A minibinder for an IPExxxVDY family protein

Our target is a protein of the IPExxxVDY family, with this sequence: MATVKLSLNTDQITEEFFEDTKLLGIVTTVKDYKFCWNLNNLLELDFRINHEIEIKLKRKRRLYFFSVYEYRDPNSSLCHYLYNNLHDGEFLLPEFKHLDFLWLMKNDTVTDDYLEQVKAWLREIPGVQLITELTNEKIKNKDYLIF

The site spans two helices and the neighbouring loops, and mixes hydrophobic side chains with acidic ones. Facing it is a three-helix binder of 64 residues, which starts as: SREEARAEAERLGFKATQAANDPDRLEEAMRLFERALAIARREGFDDLVRKIESGMASVRRRRQ

A model of the two together, with the target as the first chain:
Amino acid sequence: MATVKLSLNTDQITEEFFEDTKLLGIVTTVKDYKFCWNLNNLLELDFRINHEIEIKLKRKRRLYFFSVYEYRDPNSSLCHYLYNNLHDGEFLLPEFKHLDFLWLMKNDTVTDDYLEQVKAWLREIPGVQLITELTNEKIKNKDYLIF
Amino acid sequence: SREEARAEAERLGFKATQAANDPDRLEEAMRLFERALAIARREGFDDLVRKIESGMASVRRRRQ
């Protein structure tokens, strides 16, 4: 009973976090901070590390910390979060080791038309090889993205 | 240069796309798309023209 109850509470937290979200997975030859720099300079975005967000995961008896880049258009309720899927030798989403970055859009409605347009423009960024939408049913460990 | 023109059309197109997701910024989105489209047509960037026109069509549907 306690295990089932804890599982349901975790599911509720996850469902609430991902309400009205879209998630993109990105494969790119440009890695680490340079990808974020390219987004900011080429598309005039302002992704910055949000110092109030830090994802802490325990794996193999070690703690791993993942920073999250955040961008908020001052004229929009939509929030953008960029995760590096690999840090210090560990994957944030281990089921997607081929993805270099995860881009979460949250806090406002994202239409399918908008998402397709964003994907089309991201293909212009140097080094981008693949962009795919990660729907909720495709992600085993989406709770690792919660902050 | 032609490279600079392409980069500008891409920046304007993405800015327009961001504005288009906000129903209160659809007029801004159209103005930005129109600027991007003018550059893409002038320079013959047919791939950008198609992307921009797709975005404009989406804005028009949402304004109805």
């Amino acid at each position: 009973m306690a295990t089932v109850k804890l599982s349901l509470n975790t599911d509720q937290i996850t469902e609430e976090f991902f309400e009205d979200t879209k998630l993109l997975g990105i494969v790119t030859t440009v890695k680490d901070y340079k990808f974020c720099w390219n987004l900011n300079n080429l598309l005039e975005l302002d992704f910055r590390i949000n110092h109030e967000i830090e994802i802490k995961l325990k794996r193999k008896r070690r703690l791993y910390f993942f920073s999250v880049y955040e961008y908020r258009d001052p004229n929009s309720s939509l929030c953008h979060y960029l995760y590096n899927n690999l840090h210090d030798g560990e994957f944030l989403l281990p089921e997607f080791k081929h993805l270099d970055f995860l881009w979460l859009m949250k806090n406002d409605t994202v239409t399918d038309d908008y998402l397709e347009q964003v994907k089309a423009w991201l293909r212009e960024i140097p080094g981008v090889q693949l962009i795919t939408e990660l729907t909720n049913e495709k992600i085993k460990n989406k709770d690792y993205l919660i902050f | 240069s032609r490279e600079e023109a392409r980069a500008e059309a891409e920046r304007l197109g993405f800015k327009a796309t961001q504005a288009a997701n906000d129903p209160d910024r659809l007029e801004e989105a159209m103005r930005l798309f129109e600027r991007a489209l003018a550059i893409a047509r002038r320079e013959g960037f047919d791939d950008l023209v198609r992307k921009i026109e797709s975005g404009m069509a989406s804005v028009r549907r949402r304004r109805q």

The target offers L43, L45, Y114, V118 and W121 for packing, and negative charge at E44, D113 and E124. The binder meets them mainly with helices 1 and 3. All structures and binding outcomes here are computer predictions, not measurements. Each round makes a substitution in the working design, the best binder so far.

We begin with S58F, in helix 3, where serine hydrogen bonds to the target's D113. What this does to predicted binding is reduce it, so the serine stays. The variant has no reliable placement on the target, but a phenyl ring cannot make that bond and presumably suits an acidic neighbour poorly.

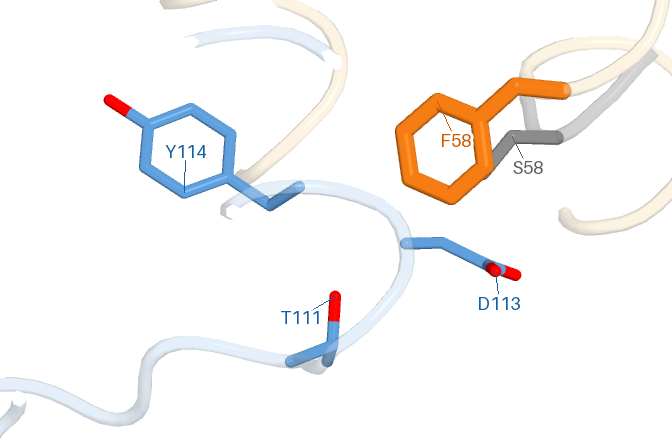
S58F near the target's T111, D113 and Y114, with the old side chain gray, the new one orange and target residues blue. Here and below, any dashes link polar atoms that lie close in one sampled model; a bond that most other predictions lack is treated as absent in the text.

Next is K51E. This helix 3 lysine lies against the target's A120 and W121 and forms a salt bridge with E124. With glutamate there, the complex is expected to be far less stable, and we keep lysine. The new geometry is uncertain, though reversing the charge probably turns attraction to E124 into repulsion.

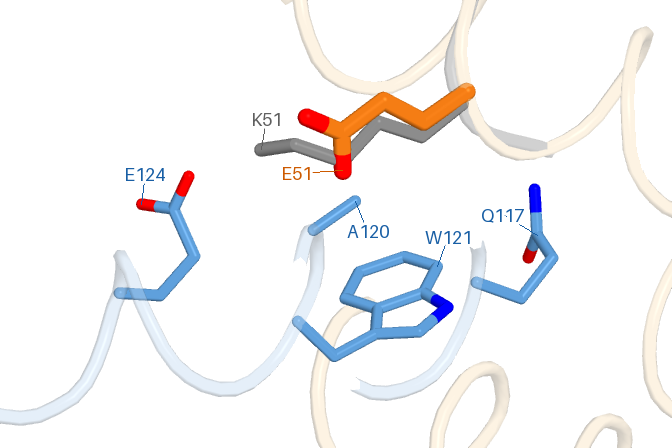
K51E laid onto the earlier design's pose, beside target residues A120, W121 and E124.

F14I changes a helix 1 ring that nestles among the target's L43, L45, V118 and W121. The binder is predicted to hold far more loosely, so phenylalanine remains. No trustworthy arrangement emerges. Isoleucine is also hydrophobic, but it may be too short to fill the same space.

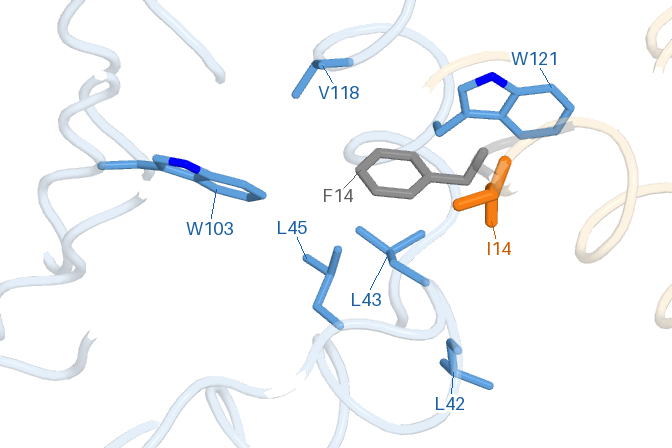
F14I among target residues L43, L45, V118 and W121.

Now take A9V, at a helix 1 alanine that only grazes the target's W121. The variant is predicted to associate more readily, and it becomes the working design. Valine also just grazes W121, while the binder's L48 loses its packing there, so the contacts do not explain the gain.

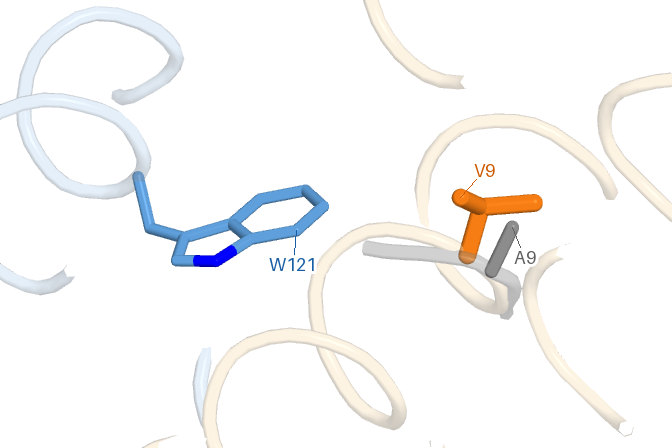
A9V beside the target's W121.

One turn along, G13F replaces a glycine that also brushes the target's W121. Computed affinity falls sharply, and the glycine is retained. We have no dependable structure for this variant. A plausible reading is that the helix passes too close to the tryptophan to leave room for a ring.

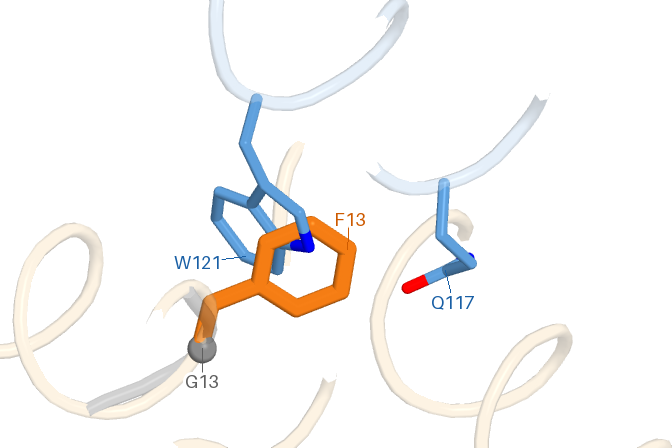
G13F laid onto the earlier design's pose, with target residues Q117 and W121.

K51E comes up again, now alongside valine 9. Here the lysine pairs with the target's E124, rests on A120 and W121, and hydrogen bonds to the A120 backbone. The effect on predicted binding is again a large reduction, so lysine stays. The variant cannot be placed with confidence, and charge repulsion remains the likely cause.

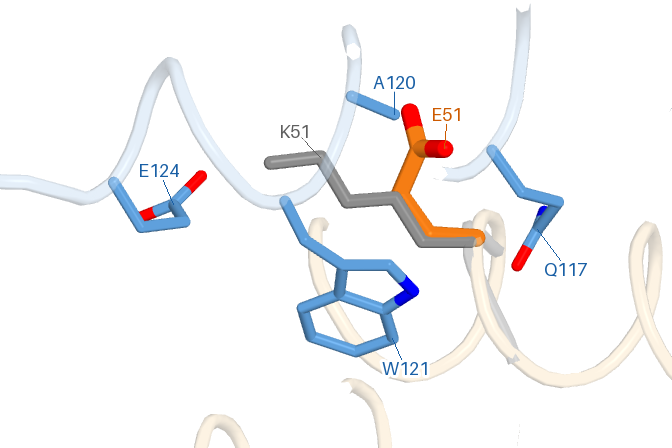
K51E laid onto the earlier design's pose, near the target's Q117, A120, W121 and E124.

R11M alters a helix 1 arginine that lies along the target's L42, L43 and E44 and makes a salt bridge with E44. If the binder takes this substitution, the modelled complex is less stable, and we leave it behind. Methionine still touches L43 and E44 but has no charge to offer, which probably accounts for the loss. Hydrogen bonds to the target's Y71 and Q117 also disappear.

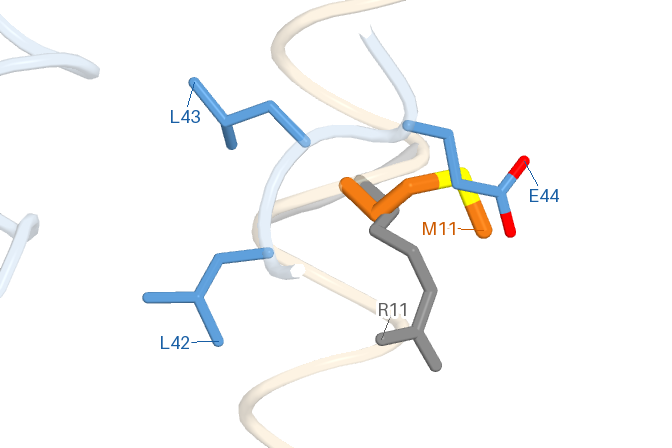
R11M against target residues L42, L43 and E44.

In N21Q, the original helix 1 asparagine hydrogen bonds to the backbone of the target's T109 and leans on Y114. The prediction is a looser binder, so asparagine is kept. Glutamine preserves the Y114 contact but misses T109, and other contacts with the target's Q117 and D113 go too. Its extra carbon may carry the amide past its partner.

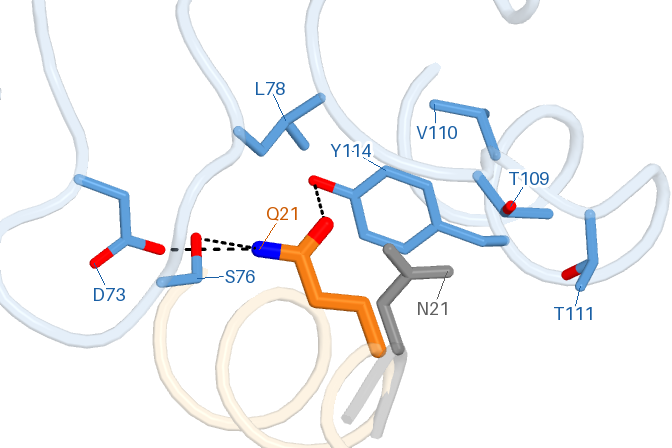
N21Q with the target's T109 and Y114 and nearby loop residues.

R25Y sits in the loop after helix 1, where arginine rests against the target's N75. This variant is expected to associate far less readily and is set aside. Its position on the target is unresolved, and the old contact hardly explains so large an effect. Perhaps positive charge is useful near the target's D73.

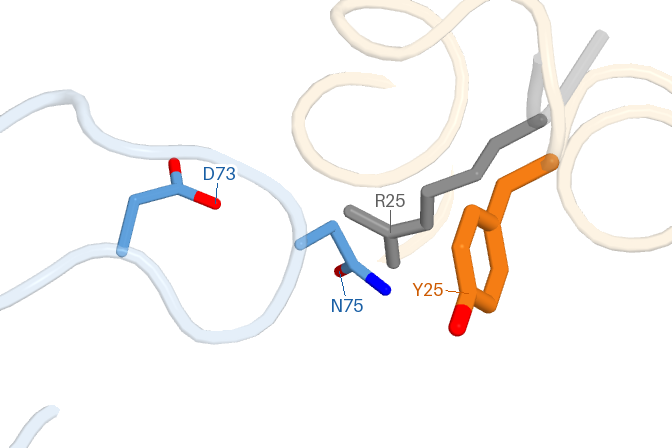
R25Y near target residues D73 and N75.

Back in helix 1 we have T17W. The threonine fits against the target's Y114 and Q117 and hydrogen bonds to Q117 and W121. Predicted affinity drops steeply, and threonine stays. There is no reliable bound structure, but tryptophan is probably too bulky for a spot where a small hydroxyl-bearing residue fits.

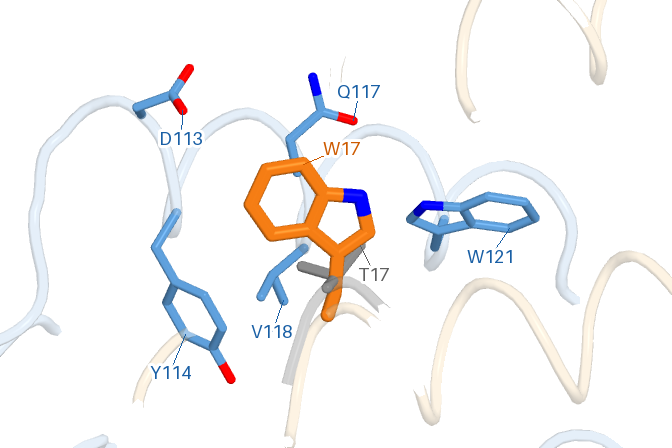
T17W among the target's Y114, Q117, V118 and W121.

Next door, Q18F replaces a glutamine that hydrogen bonds to the target's Y71. What it does to modelled binding is weaken it, so the working design stands. The ring does reach the target's L45, Y71 and H80, but hydrogen bonds to Y71 and, elsewhere, Q117 are lost. The added packing apparently fails to repay what it disturbs.

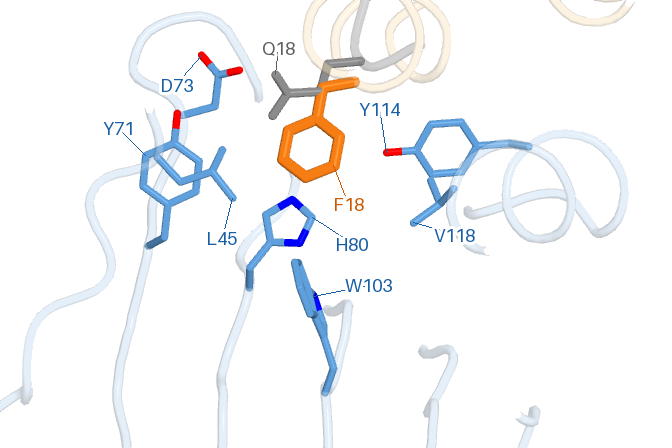
Q18F with target residues L45, Y71 and H80.

F33Q takes us to helix 2, where phenylalanine makes only glancing contact with the target's Q117. Assuming the binder acquires it, we expect a less stable complex, and it is not carried forward. Glutamine finds no lasting partner on the target, and the binder's T17 and K51 lose their hydrogen bonds to Q117. A hydrophobic residue here may support the binder's own fold.

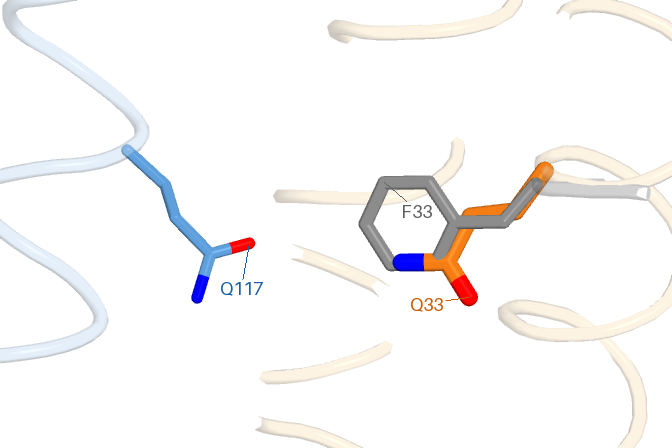
F33Q near the target's Q117.

D22T changes a loop aspartate that lightly touches the target's N75. The binder is predicted to be tighter, so threonine 22 joins valine 9 in the working design. Threonine merely skims the target's N75 and S76, which explains little. Removing a negative charge near an acidic surface may be what helps.

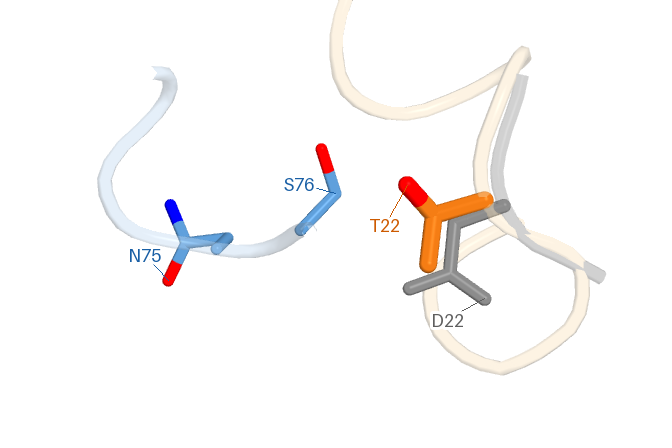
D22T beside target residues N75 and S76.

With E10I we return to helix 1, where glutamate lies against the target's W121 and close to the like-charged E124. The variant is predicted to associate far more readily, and it becomes the working design. Isoleucine contacts both residues without the charge, probably relieving repulsion and giving the tryptophan a hydrophobic partner. Other contacts shift: the binder's R11 gains a hydrogen bond to the target's L42 backbone, while binder residues F14, T17 and Q18 lose, respectively, packing with the target's W121 and hydrogen bonds to its Q117 and Y71.

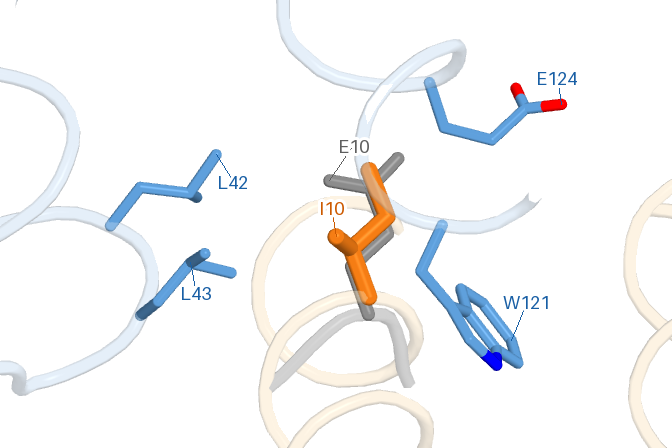
E10I with the target's L42, L43, W121 and E124.

F33Y adds a hydroxyl to the helix 2 ring at the edge of the target's Q117. Computed affinity roughly matches that of the working design, which keeps phenylalanine. Tyrosine hydrogen bonds to Q117, as do the binder's T17 and the backbone of its K51. Such bonds may bring little net benefit when they replace bonds to water.

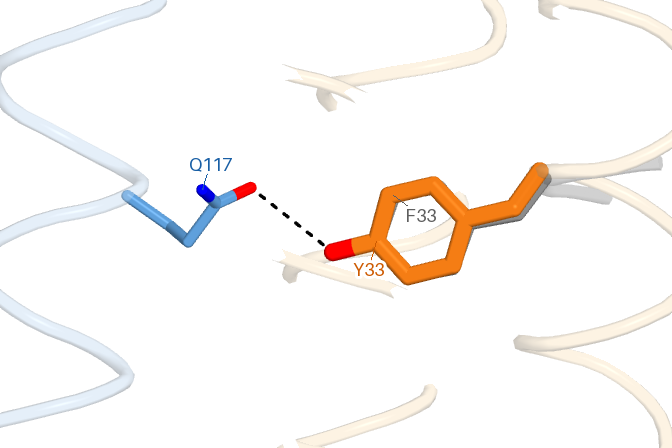
F33Y beside target residue Q117.

R62Y replaces a helix 3 arginine that has no persistent contact with the target. It does essentially nothing to predicted binding and is not adopted. Tyrosine finds no regular partner either, presumably because this position lies outside the interface.

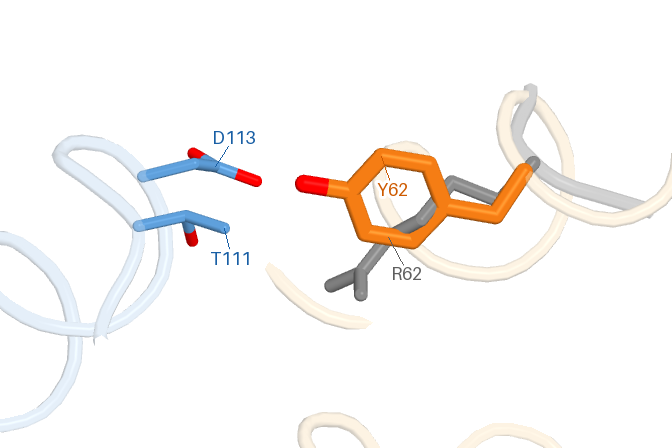
R62Y with the target's T111 and D113.

F33L trades the ring that brushes the target's Q117 for an aliphatic side chain. With it, the complex is expected to be about as stable as before, so phenylalanine stays. Leucine does not engage the target, though contacts along helix 1 rearrange. Since leucine and tyrosine are tolerated and glutamine is not, hydrophobic bulk seems to be what counts here.

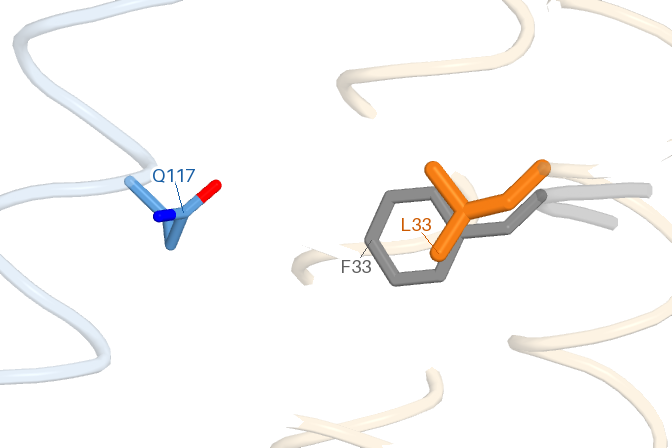
F33L near target residue Q117.

R62Q puts glutamine in place of the helix 3 arginine that stands clear of the target. The binder is predicted to be on par with the working design, which is unchanged. Glutamine also stays clear, again suggesting a position with little role in binding.

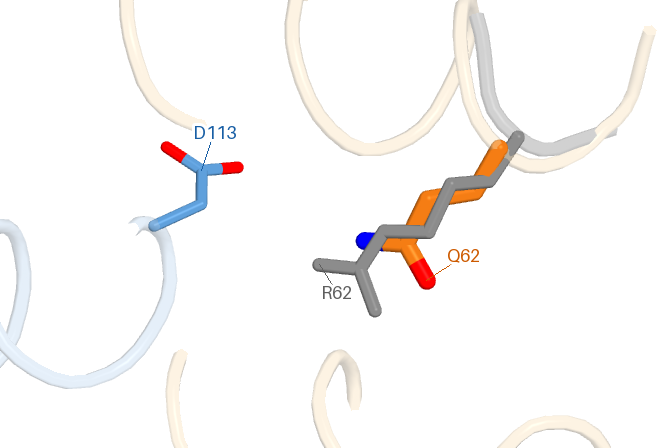
R62Q with the target's D113.

The best design overall is A9V/E10I/D22T, predicted to bind far better than the start, with a confidently modelled interface. Its sequence is: SREEARAEVIRLGFKATQAANTPDRLEEAMRLFERALAIARREGFDDLVRKIESGMASVRRRRQ

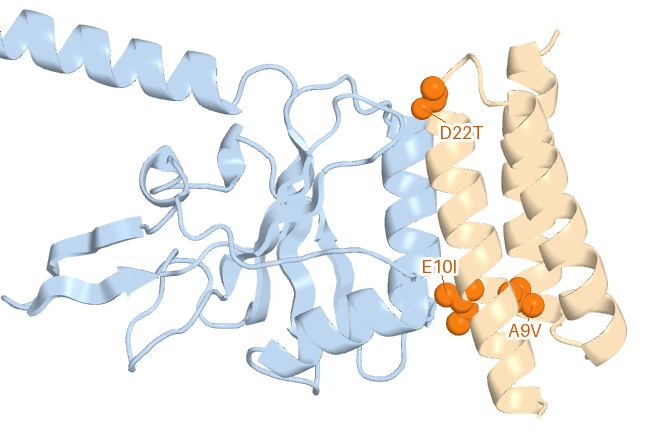
The whole final complex, with the target pale blue, the binder pale orange and the A9V/E10I/D22T side chains as orange spheres.

So what does this target want? The predictions favor a binder whose helix 1 fits the hydrophobic patch closely. That means phenylalanine at 14 against the target's L43, L45 and V118, and an uncharged, hydrophobic residue such as isoleucine at 10 against its W121 and E124. They also favor staying small at binder positions 13 and 17, where glycine and threonine fare much better than large rings.

Around that patch, they favor positive charge, with the binder's R11 facing the target's E44 and the binder's K51 facing the target's E124. Polar residues suit the rim: on the binder, Q18, N21, R25 and S58 each outperform the alternative tried. Valine at 9 and threonine at 22 help for reasons the contacts leave open, position 33 prefers hydrophobic bulk, and position 62 tolerates both substitutions tried.

For predicted binding, the things to avoid are acidic side chains at binder positions 10 and 51, the loss of a salt bridge, and aromatic rings in place of the small or polar residues that meet the target.